# Reshaping a nanobody against a bacterial adenylyltransferase

The target is a probable nicotinate-nucleotide adenylyltransferase from bacteria: MYQLQQAIGLLGGTFDPIHFGHLRTALELYQALELAEVRLIPCFQPVHRKLPVASPKHRLAMVQAAIIDEPALKVDDCEIQRKGPSYTIDTLEALHKKLPDTPLCLIMGIDALLGFPSWHRWEDILTLAHLVVAHRPHYQLPQTGIVAQLLKQRLKHNFSAIHECMAGNIILHPVTALDISATDIRKQIAMGRNPRYLLPSAVYQYIEKHGVYSISRI

The starting binder is a nanobody (VHH): QVQLQESGGGLVQAGGSLRLSCAASGFPIDRYRMGWYRQAPGKEREFVAWILGRRVTKYADSVKGRFTISRDNAKNTVYLQMNSLKPEDTAVYYCARGPGPRTGGPAYWGQGTQVTVSS

Predicted complex (target, then binder):
């Protein structure tokens, strides 16, 4: 009889470009929650945002460059391969067909949790994944409404639940909240500024080599 | 405290249909992969179907296109609709919650319900 595998983390994003804010969140949660890995999942087309500046091919390559030397982090191109709007529920359904014994942890920021009830088929997401919420120390949690109810019903203080159940739990965990934005990085590059120490040098080298943000004015 | 109770088995003519039910108590089924297995006399228990969430399903090749697994989360119940039944489908059918916990512990099975398909 087979048993649950060690849970994995899923960090979706545009990654335009990937930066240390993303990477620190992924690695810190990998370590703190004893995840088997964290998969970075570049979207093809964000549902609620303007189109990315960099192509899906470039964004995928930048994520690959950022994580090449870190075995805890993987890239998964399933949303790029699927094309169309990148709905999280579709990603979770596809992953469960490939990984039927592995709990999935959907990693998100606290701001995304507040908007979670507006996500496409959000109730189904809770039947397919745990929510792992990167918490900011000064953020006040909602006391009323749908998100407050979800926290009351599903919040666990011991992360063992994400490894012992397939889905449906919420973990809040503090992370190093780096104030780094992909928009600011793109603007600095467009102005000829050096974005050193905001993102891995391999990512910046890729950007320079391929002229990724030099054509677009941000 | 986790309990699975199957029902709906019985004797049916080849080509007929049956619907099995699995009532679960002690846990909410919507957070687990729920499945059906069967064991014919003198054979090993074999996989039939599983469901995770509302729409993620898998079927054994021998039942694909004839059997449909579904769930009703409000009733905490899993179903197996069995159509175009064949004598080879004769078995005890078990409901299961899988997979078992990573740290060890029992996989949970029901007591089974007999399905007999006569030719």
């Amino acid at each position: 009889m087979y048993q649950l595998q060690q849970a994995i983390g899923l960090l979706g994003g545009t990654f335009d470009p990937i930066h240390f804010g993303h990477l620190r969140t992924a690695l810190e949660l990998y370590q703190a929650l004893e995840l088997a890995e964290v998969r970075l999942i570049p979207c093809f087309q964000p549902v609620h945002r303007k189109l990315p500046v960099a192509s899906p091919k470039h964004r995928l390559a930048m994520v690959q460059a950022a994580i090449i030397d870190e075995p805890a982090l993987k890239v998964d191109d399933c949303e790029i391969q699927r094309k169309g709007p990148s709905y999280t529920i579709d990603t979770l359904e596809a992953l469960h067909k490939k990984l039927p014994d592995t709990p999935l942890c959907l990693i998100m920021g606290i701001d995304a949790l507040l908007g979670f009830p507006s996500w496409h088929r959000w109730e189904d997401i809770l039947t397919l994944a745990h929510l792992v919420v990167a918490h900011r120390p000064h953020y006040q949690l909602p006391q009323t409404g749908i998100v407050a109810q979800l926290l009351k019903q599903r919040l666990k203080h011991n992360f063992s639940a994400i490894h012992e159940c397939m889905a449906g739990n919420i973990i809040l965990h503090p992370v190093t909240a780096l104030d780094i934005s992909a928009t600011d990085i793109r603007k600095q590059i467009a102005m000829g500024r050096n974005p050193r120490y905001l993102l891995p040098s391999a990512v910046y080298q890729y950007i320079e080599k391929h002229g990724v943000y030099s054509i677009s004015r941000i | 405290q986790v309990q699975l109770q199957e029902s709906g088995g019985g004797l049916v003519q080849a080509g007929g249909s049956l619907r099995l039910s699995c009532a679960a108590s002690g846990f909410p089924i919507d957070r687990y992969r729920m499945g059906w297995y069967r064991q014919a006399p003198g054979k090993e228990r074999e996989f039939v179907a599983w469901i995770l969430g509302r729409r993620v399903t898998k079927y054994a090749d021998s039942v694909k296109g004839r059997f449909t697994i579904s769930r009703d989360n409000a009733k905490n119940t899993v179903y197996l609709q069995m159509n175009s039944l064949k004598p080879e489908d004769t078995a005890v059918y078990y409901c299961a919650r899988g997979p078992g916990p990573r740290t060890g512990g029992p996989a949970y099975w029901g007591q089974g319900t007999q399905v007999t398909v006569s030719s």

The site takes in the target's N-terminal segment (Tyr2 to Gln6), a helix and loop from Glu93 to Asp101, a patch from Arg121 to Leu128, and the stretch from Arg154 to Asn169. The nanobody meets it mainly through its three binding loops, CDR1, CDR2 and CDR3. Numbering is sequential along each chain and follows no antibody scheme.

Nothing here is measured: all structures and binding changes come from a model that predicts and scores each interface. Each variant is compared with the parent sequence, the best design so far.

## Variant 1: Y32W

Tyr32, in CDR1, only grazes the target's Cys165 and Met166. With tryptophan there, predicted affinity decreases sharply. The model cannot place the variant reliably, and one possible reason is that the larger ring does not fit.

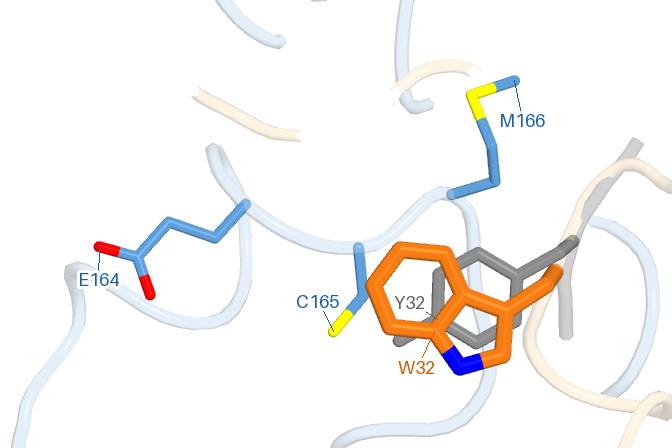
Y32W beside target Glu164, Cys165 and Met166, with the old side chain gray, the new one orange and target residues blue. Dashes in these pictures mark polar contacts in a single prediction; the description keeps to bonds found in a majority of the models.

## Variant 2: R54S

In CDR2, Arg54 forms a salt bridge with the target's Asp124. Replacing it with serine is expected to hurt. Ser54 merely brushes target Arg121, Asp124 and Thr127, and CDR3's Gly100 loses its backbone hydrogen bonds to the target. The missing charge pair is the likeliest cause.

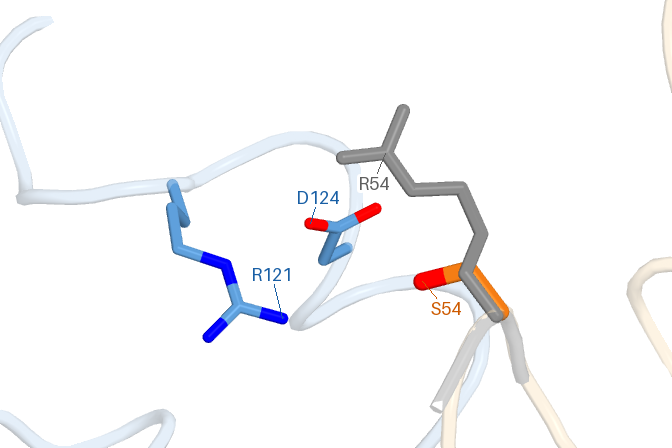
R54S with target Arg121 and Asp124.

## Variant 3: D30E, R33Y, P99M, G104H

CDR1's Arg33 forms a salt bridge with target Asp101 and hydrogen-bonds to the backbone of target Pro100. CDR3's Pro99 rests against target Gln3, Leu4 and Asp101, while binder Asp30 and Gly104 sit at the fringe.

Together, the mutations are predicted to be very damaging, and no dependable complex emerges. Losing the salt bridge could matter, but the effects cannot be separated.

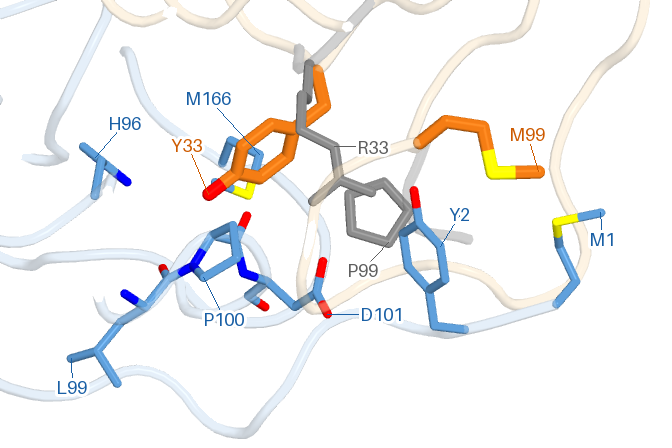
R33Y and P99M laid onto the parent's pose, near target Tyr2, Pro100 and Asp101.

## Variant 4: P99M

Here methionine replaces the binder's Pro99 alone, removing the ring that lies against target Gln3, Leu4 and Asp101. The variant is far inferior by the score and has no convincing binding mode, so this mutation could suffice to explain variant 3. Proline, flanked here by glycines, may be stiffening a floppy loop.

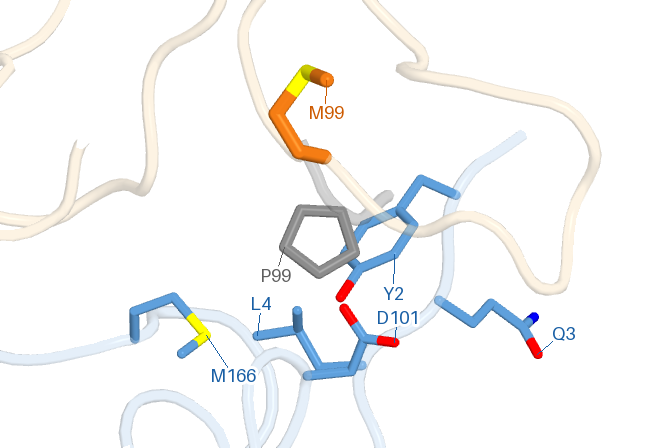
P99M among target Tyr2, Gln3, Leu4 and Asp101.

## Variant 5: W50L, L52I, R54N

These mutations all fall in CDR2. Trp50 leans on target Pro100, Leu52 nestles among target His96, Leu128 and Met166, and Arg54 pairs with target Asp124.

The set is predicted to destabilize the complex severely, leaving its geometry uncertain. Altering hydrophobic packing while removing a salt bridge may be too much at once.

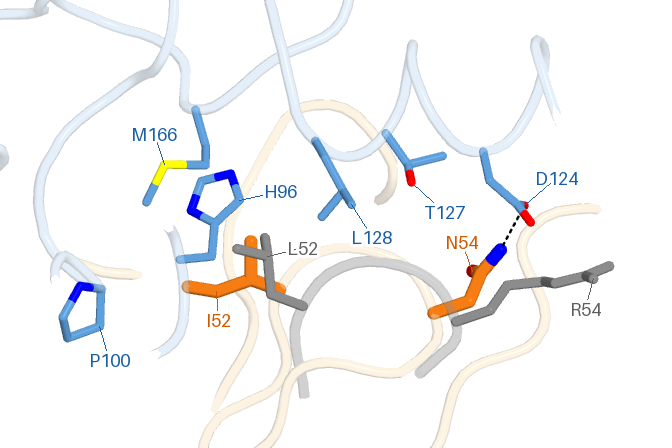
L52I and R54N with target His96, Asp124, Leu128 and Met166.

## Variant 6: G98P, P99R, T103Q

Within CDR3, Gly98 has no stable target contact, Pro99 lies against target Gln3, Leu4 and Asp101, and Thr103 skims target Glu164. Predicted affinity increases, and this becomes the parent sequence.

Pro98 now packs against target Tyr2 and Leu4, and Gln103 against target Glu164. Arg99 hydrogen-bonds to target Gln3 and pairs its backbone with target Leu4. Elsewhere, binder Arg31 gains contacts with target Cys165 and Ala167, though Gly100 loses its backbone pairing and Val56 leaves target Glu93. The shifted proline may keep the loop stiff while improving its fit, but no mutation is tested alone.

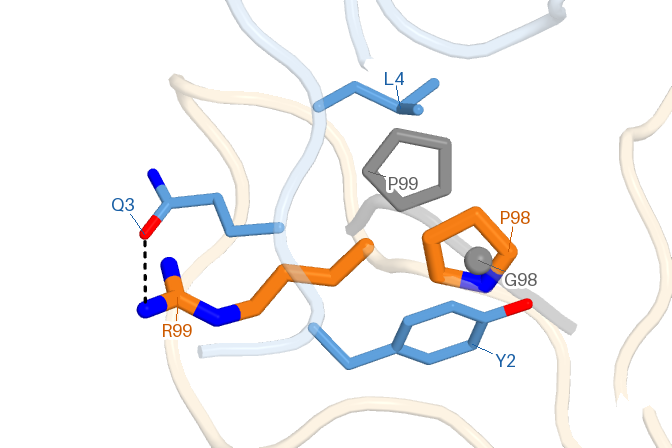
G98P and P99R near target Tyr2, Gln3 and Leu4, with the old binder laid onto the new pose.

## Variant 7: R31Y

CDR1's Arg31 hydrogen-bonds to target Gln153 and Asn169, touches target Cys165 and Gly168, and pairs its backbone with target Met166 and Ala167. It also lies near the target's positively charged Arg154 and Lys156.

Tyrosine is inferior by the score. It keeps the backbone pairing and hydrogen-bonds to target Arg154, but drops the bonds to Gln153 and Asn169. Those losses may outweigh any relief from charge repulsion.

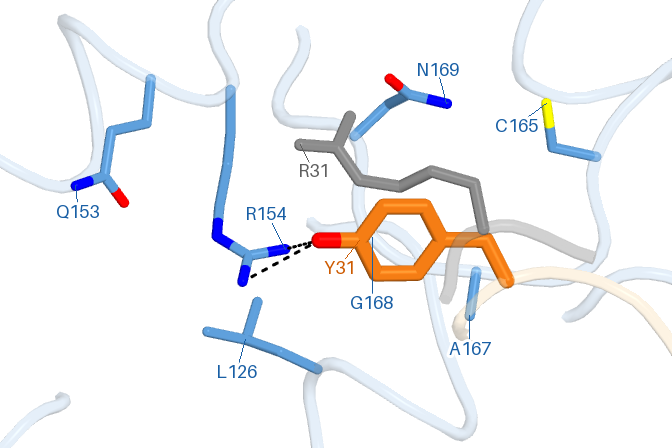
R31Y with target Gln153, Arg154, Ala167 and Asn169.

## Variant 8: R31K, Y32N, R97N, P101A

In CDR1, Arg31 holds the hydrogen bonds just described and Tyr32 rests on target Cys165. In CDR3, Arg97 grazes target Tyr2, and Pro101 contacts target Leu4, Gln5 and His163.

This combination is expected to hurt badly. The model finds no trustworthy arrangement, so the contacts cannot show which mutation is responsible.

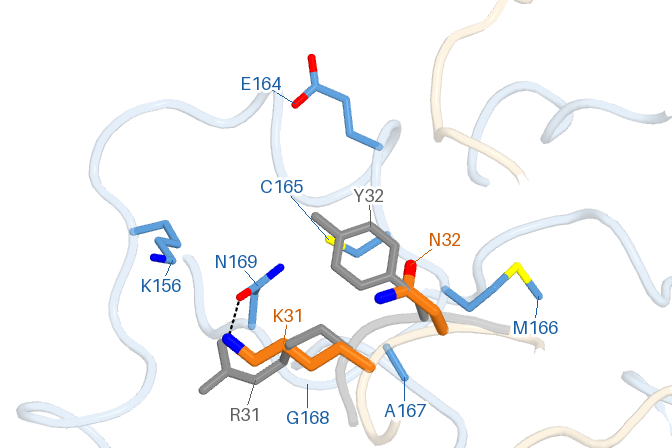
R31K and Y32N beside target Lys156, Cys165, Met166 and Asn169.

## Variant 9: Y32T

Threonine replaces the binder's Tyr32, which sits against target Cys165. Predicted affinity decreases. Thr32 only brushes target Met166, while binder Arg31 and Pro101 lose their packing against target Cys165 and Gln5, respectively. With both a larger and a smaller residue disfavored, tyrosine seems well sized for this spot.

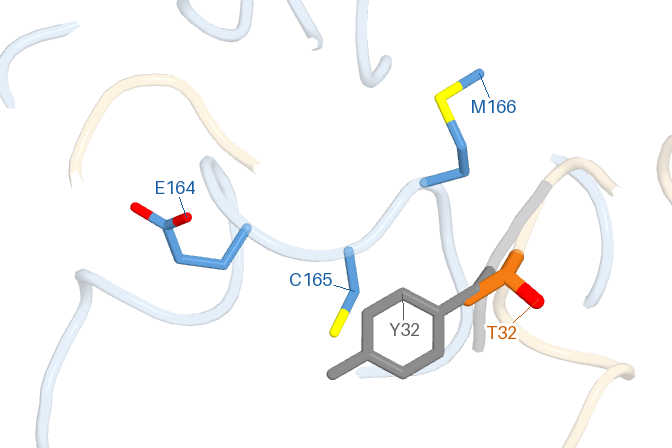
Y32T with target Glu164, Cys165 and Met166.

## Variant 10: L52R

CDR2's Leu52 is tucked among target His96, Leu128 and Met166. An arginine here is predicted to be highly damaging, and the nanobody no longer docks convincingly. A long, charged side chain probably suits this largely nonpolar patch poorly.

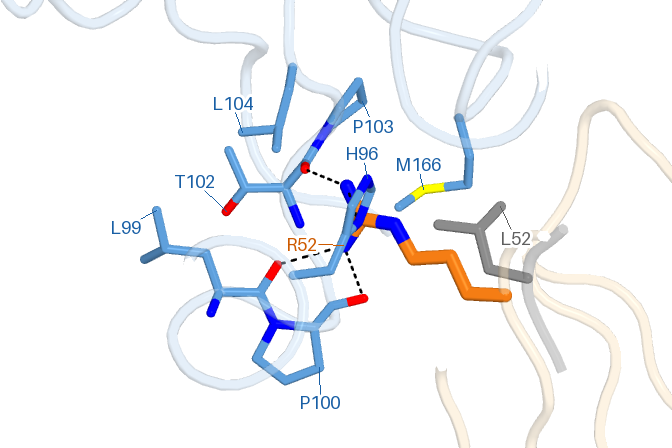
L52R near target His96, Pro100 and Met166.

## Variant 11: D30S, P98G, R99G, Q103T

CDR1's Asp30 lightly touches target Arg154 and Ala167. In CDR3, Pro98 and Arg99 engage target Tyr2 to Leu4, and Gln103 meets target Glu164.

By the score, the variant is far inferior, with no well-defined complex. As in variant 4, neither position 98 nor 99 holds a proline, so loop flexibility is a plausible but unisolated cause.

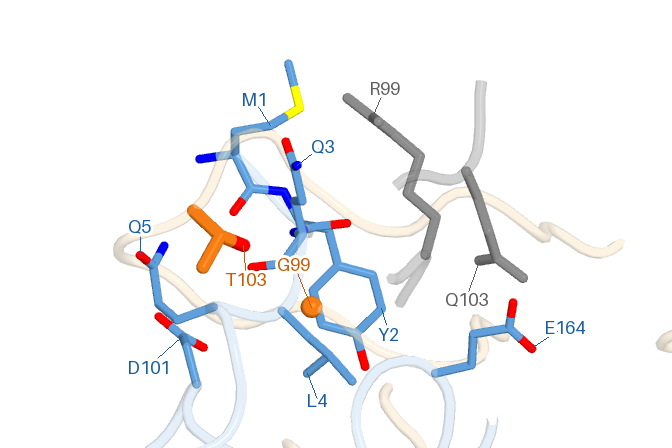
R99G and Q103T laid onto the parent's pose, near target Tyr2, Gln3, Leu4 and Glu164.

## Variant 12: P101A

Pro101, in CDR3, lies against target Leu4, Gln5 and His163. Alanine is predicted to be advantageous and enters the parent sequence.

Ala101 keeps that packing and adds backbone hydrogen bonds to target Gln3 and His163. Binder Arg102 also settles against His163, and Val56 returns to target Glu93. Unlike proline, alanine has a backbone NH to donate, which may explain the gain. The same mutation was in variant 8, a reminder that a combination can hide a useful change.

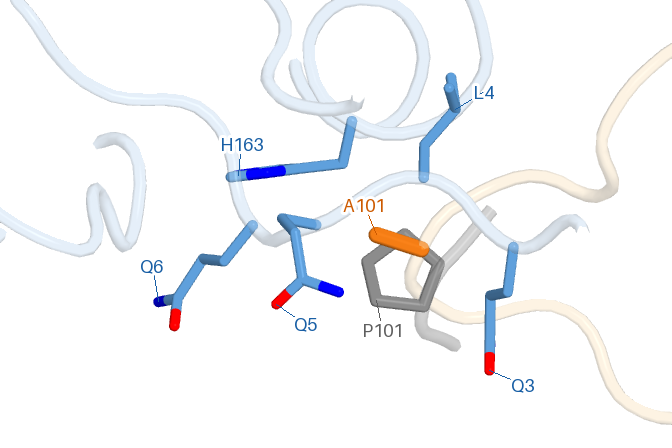
P101A with target Gln3, Leu4, Gln5 and His163.

## Variant 13: D30S, R31K, W50M

Binder Asp30 grazes target Thr127, Arg31 engages the target's Cys165 to Asn169 stretch, and Trp50 covers target Pro100. Predicted affinity decreases steeply.

Ser30 stays marginal and Met50 still reaches Pro100. Lys31 hydrogen-bonds to the same stretch but loses the packing against Cys165 and Gly168, and CDR3 sheds contacts with target Gln3 and His163. Several small losses may add up, though they do not clearly explain so large a drop.

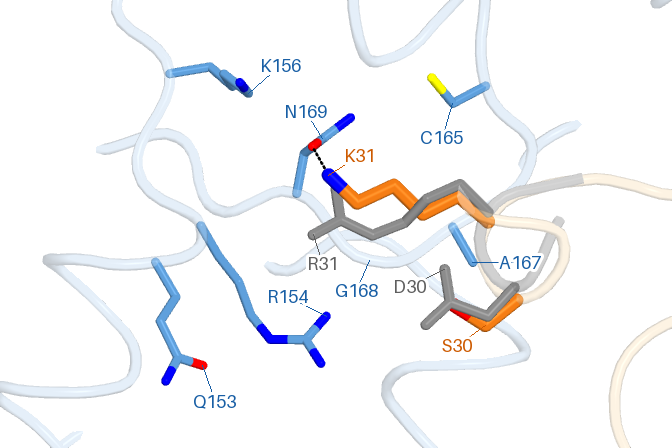
R31K and D30S near target Arg154, Lys156, Cys165 and Asn169.

## Variant 14: G53M, P98I, G100E, R102D

CDR2's Gly53 skims target Thr127 and Leu128. In CDR3, Pro98 contacts target Tyr2 and Leu4, the Gly100 backbone bonds to target Gln3, and Arg102 forms a salt bridge with target Glu34.

These mutations are predicted to destabilize the complex greatly, and its structure becomes uncertain. Aspartate could repel Glu34, while replacing the glycines and proline could distort the loops.

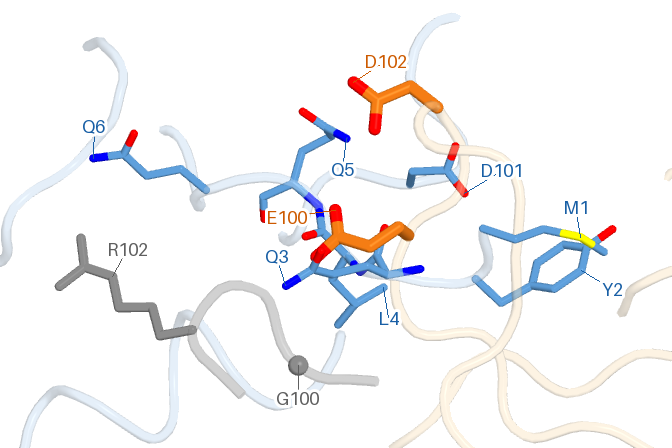
R102D and G100E laid onto the parent's pose, beside target Met1 to Gln6 and Asp101.

## Variant 15: R31H, R55N, R99G, P106K

Binder Arg31 contacts the target's Cys165 to Asn169 stretch near target Arg154, and CDR2's Arg55 lies against target Arg121. In CDR3, Arg99 touches target Gln3 and pairs its backbone with target Tyr2 and Leu4, while Pro106 has no lasting contact. The variant is superior by the score and becomes the parent sequence.

His31 packs against target Cys165, Ala167 and Gly168, with backbone bonds to Met166 and Ala167. Asn55 hardly touches the target, Gly99 keeps the backbone pairing, and Lys106 stays clear. Removing like-charge pairs at positions 31 and 55 may account for the gain, though no single mutation can be credited.

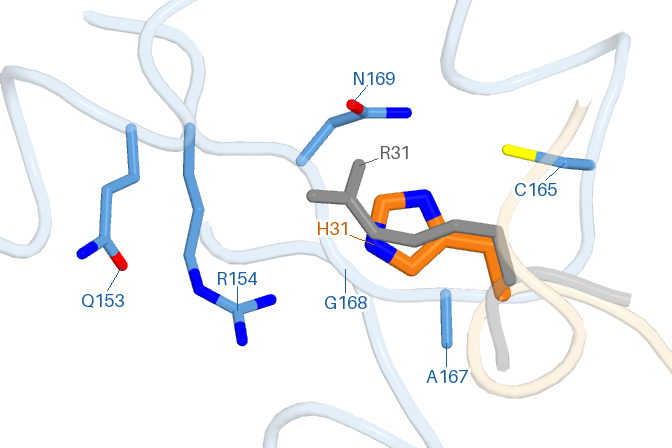
R31H with target Arg154, Cys165, Ala167 and Gly168.

## Variant 16: H31N

The binder's His31 rests on target Cys165, Ala167 and Gly168. Swapping it for asparagine is expected to hurt. Asn31 retains the backbone bonds but no longer reaches Gly168, suggesting that the ring fills this space better.

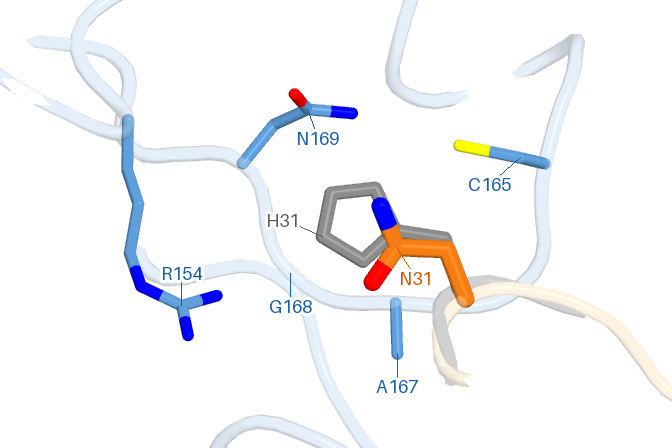
H31N beside target Cys165, Ala167 and Gly168.

## Variant 17: Y32S, L52T, G53D, G99E

Binder Tyr32 touches target Cys165, Leu52 fills the patch around target Leu128, Gly53 borders that patch, and Gly99 pairs with the target's N-terminal backbone.

The combination is predicted to be severely damaging and yields no reliable complex. Smaller, polar residues at 32 and 52 probably cost packing, and the new acids may contribute.

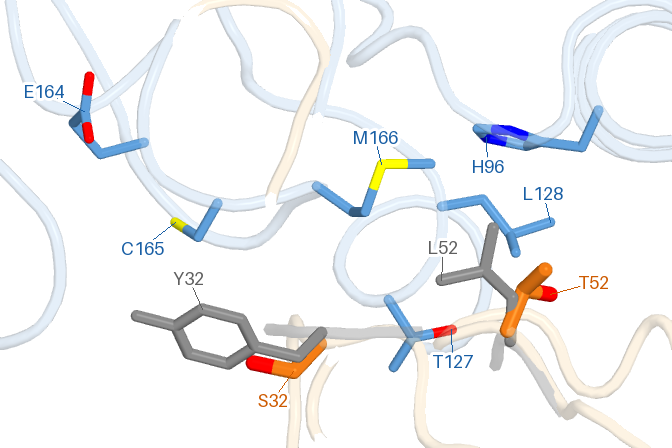
L52T and Y32S laid onto the parent's pose, near target His96, Leu128, Cys165 and Met166.

## The final design and what the target favors

The best design is variant 15, which is far superior to the start by the score and has a confidently predicted interface. It carries R31H, R55N, G98P, P99G, P101A, T103Q and P106K.

Its sequence is: QVQLQESGGGLVQAGGSLRLSCAASGFPIDHYRMGWYRQAPGKEREFVAWILGRNVTKYADSVKGRFTISRDNAKNTVYLQMNSLKPEDTAVYYCARPGGARQGGKAYWGQGTQVTVSS

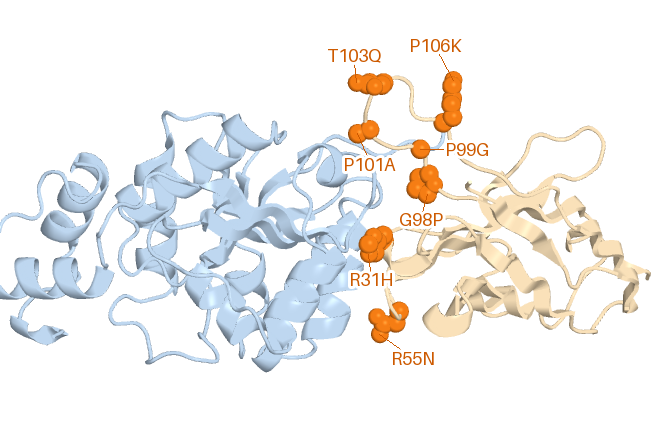
The final complex, with the target pale blue, the binder pale orange and side chains that differ from the start as orange spheres.

The predictions favor a CDR3 that lies along the target's N-terminus. Binder Pro98 packs against target Tyr2 and Leu4, while positions 99 to 101 supply backbone hydrogen bonds, with alanine preferred to proline at 101. Binder Arg33, Tyr37, Ala96 and Ala107 also gather around target Tyr2.

In the other loops, the model favors histidine at 31 and tyrosine at 32 against the target's Cys165 to Gly168 stretch. The best design keeps Trp50 on target Pro100 and a nonpolar Leu52 among target His96, Leu128 and Met166. Its Arg33, Arg54 and Arg102 pair with target Asp101, Asp124 and Glu34, respectively, whereas neutral residues may be preferable at 31 and 55, which face target arginines.

The predictions argue against resizing Tyr32, putting a charge at 52, breaking the Arg54 salt bridge, or leaving both 98 and 99 without a proline.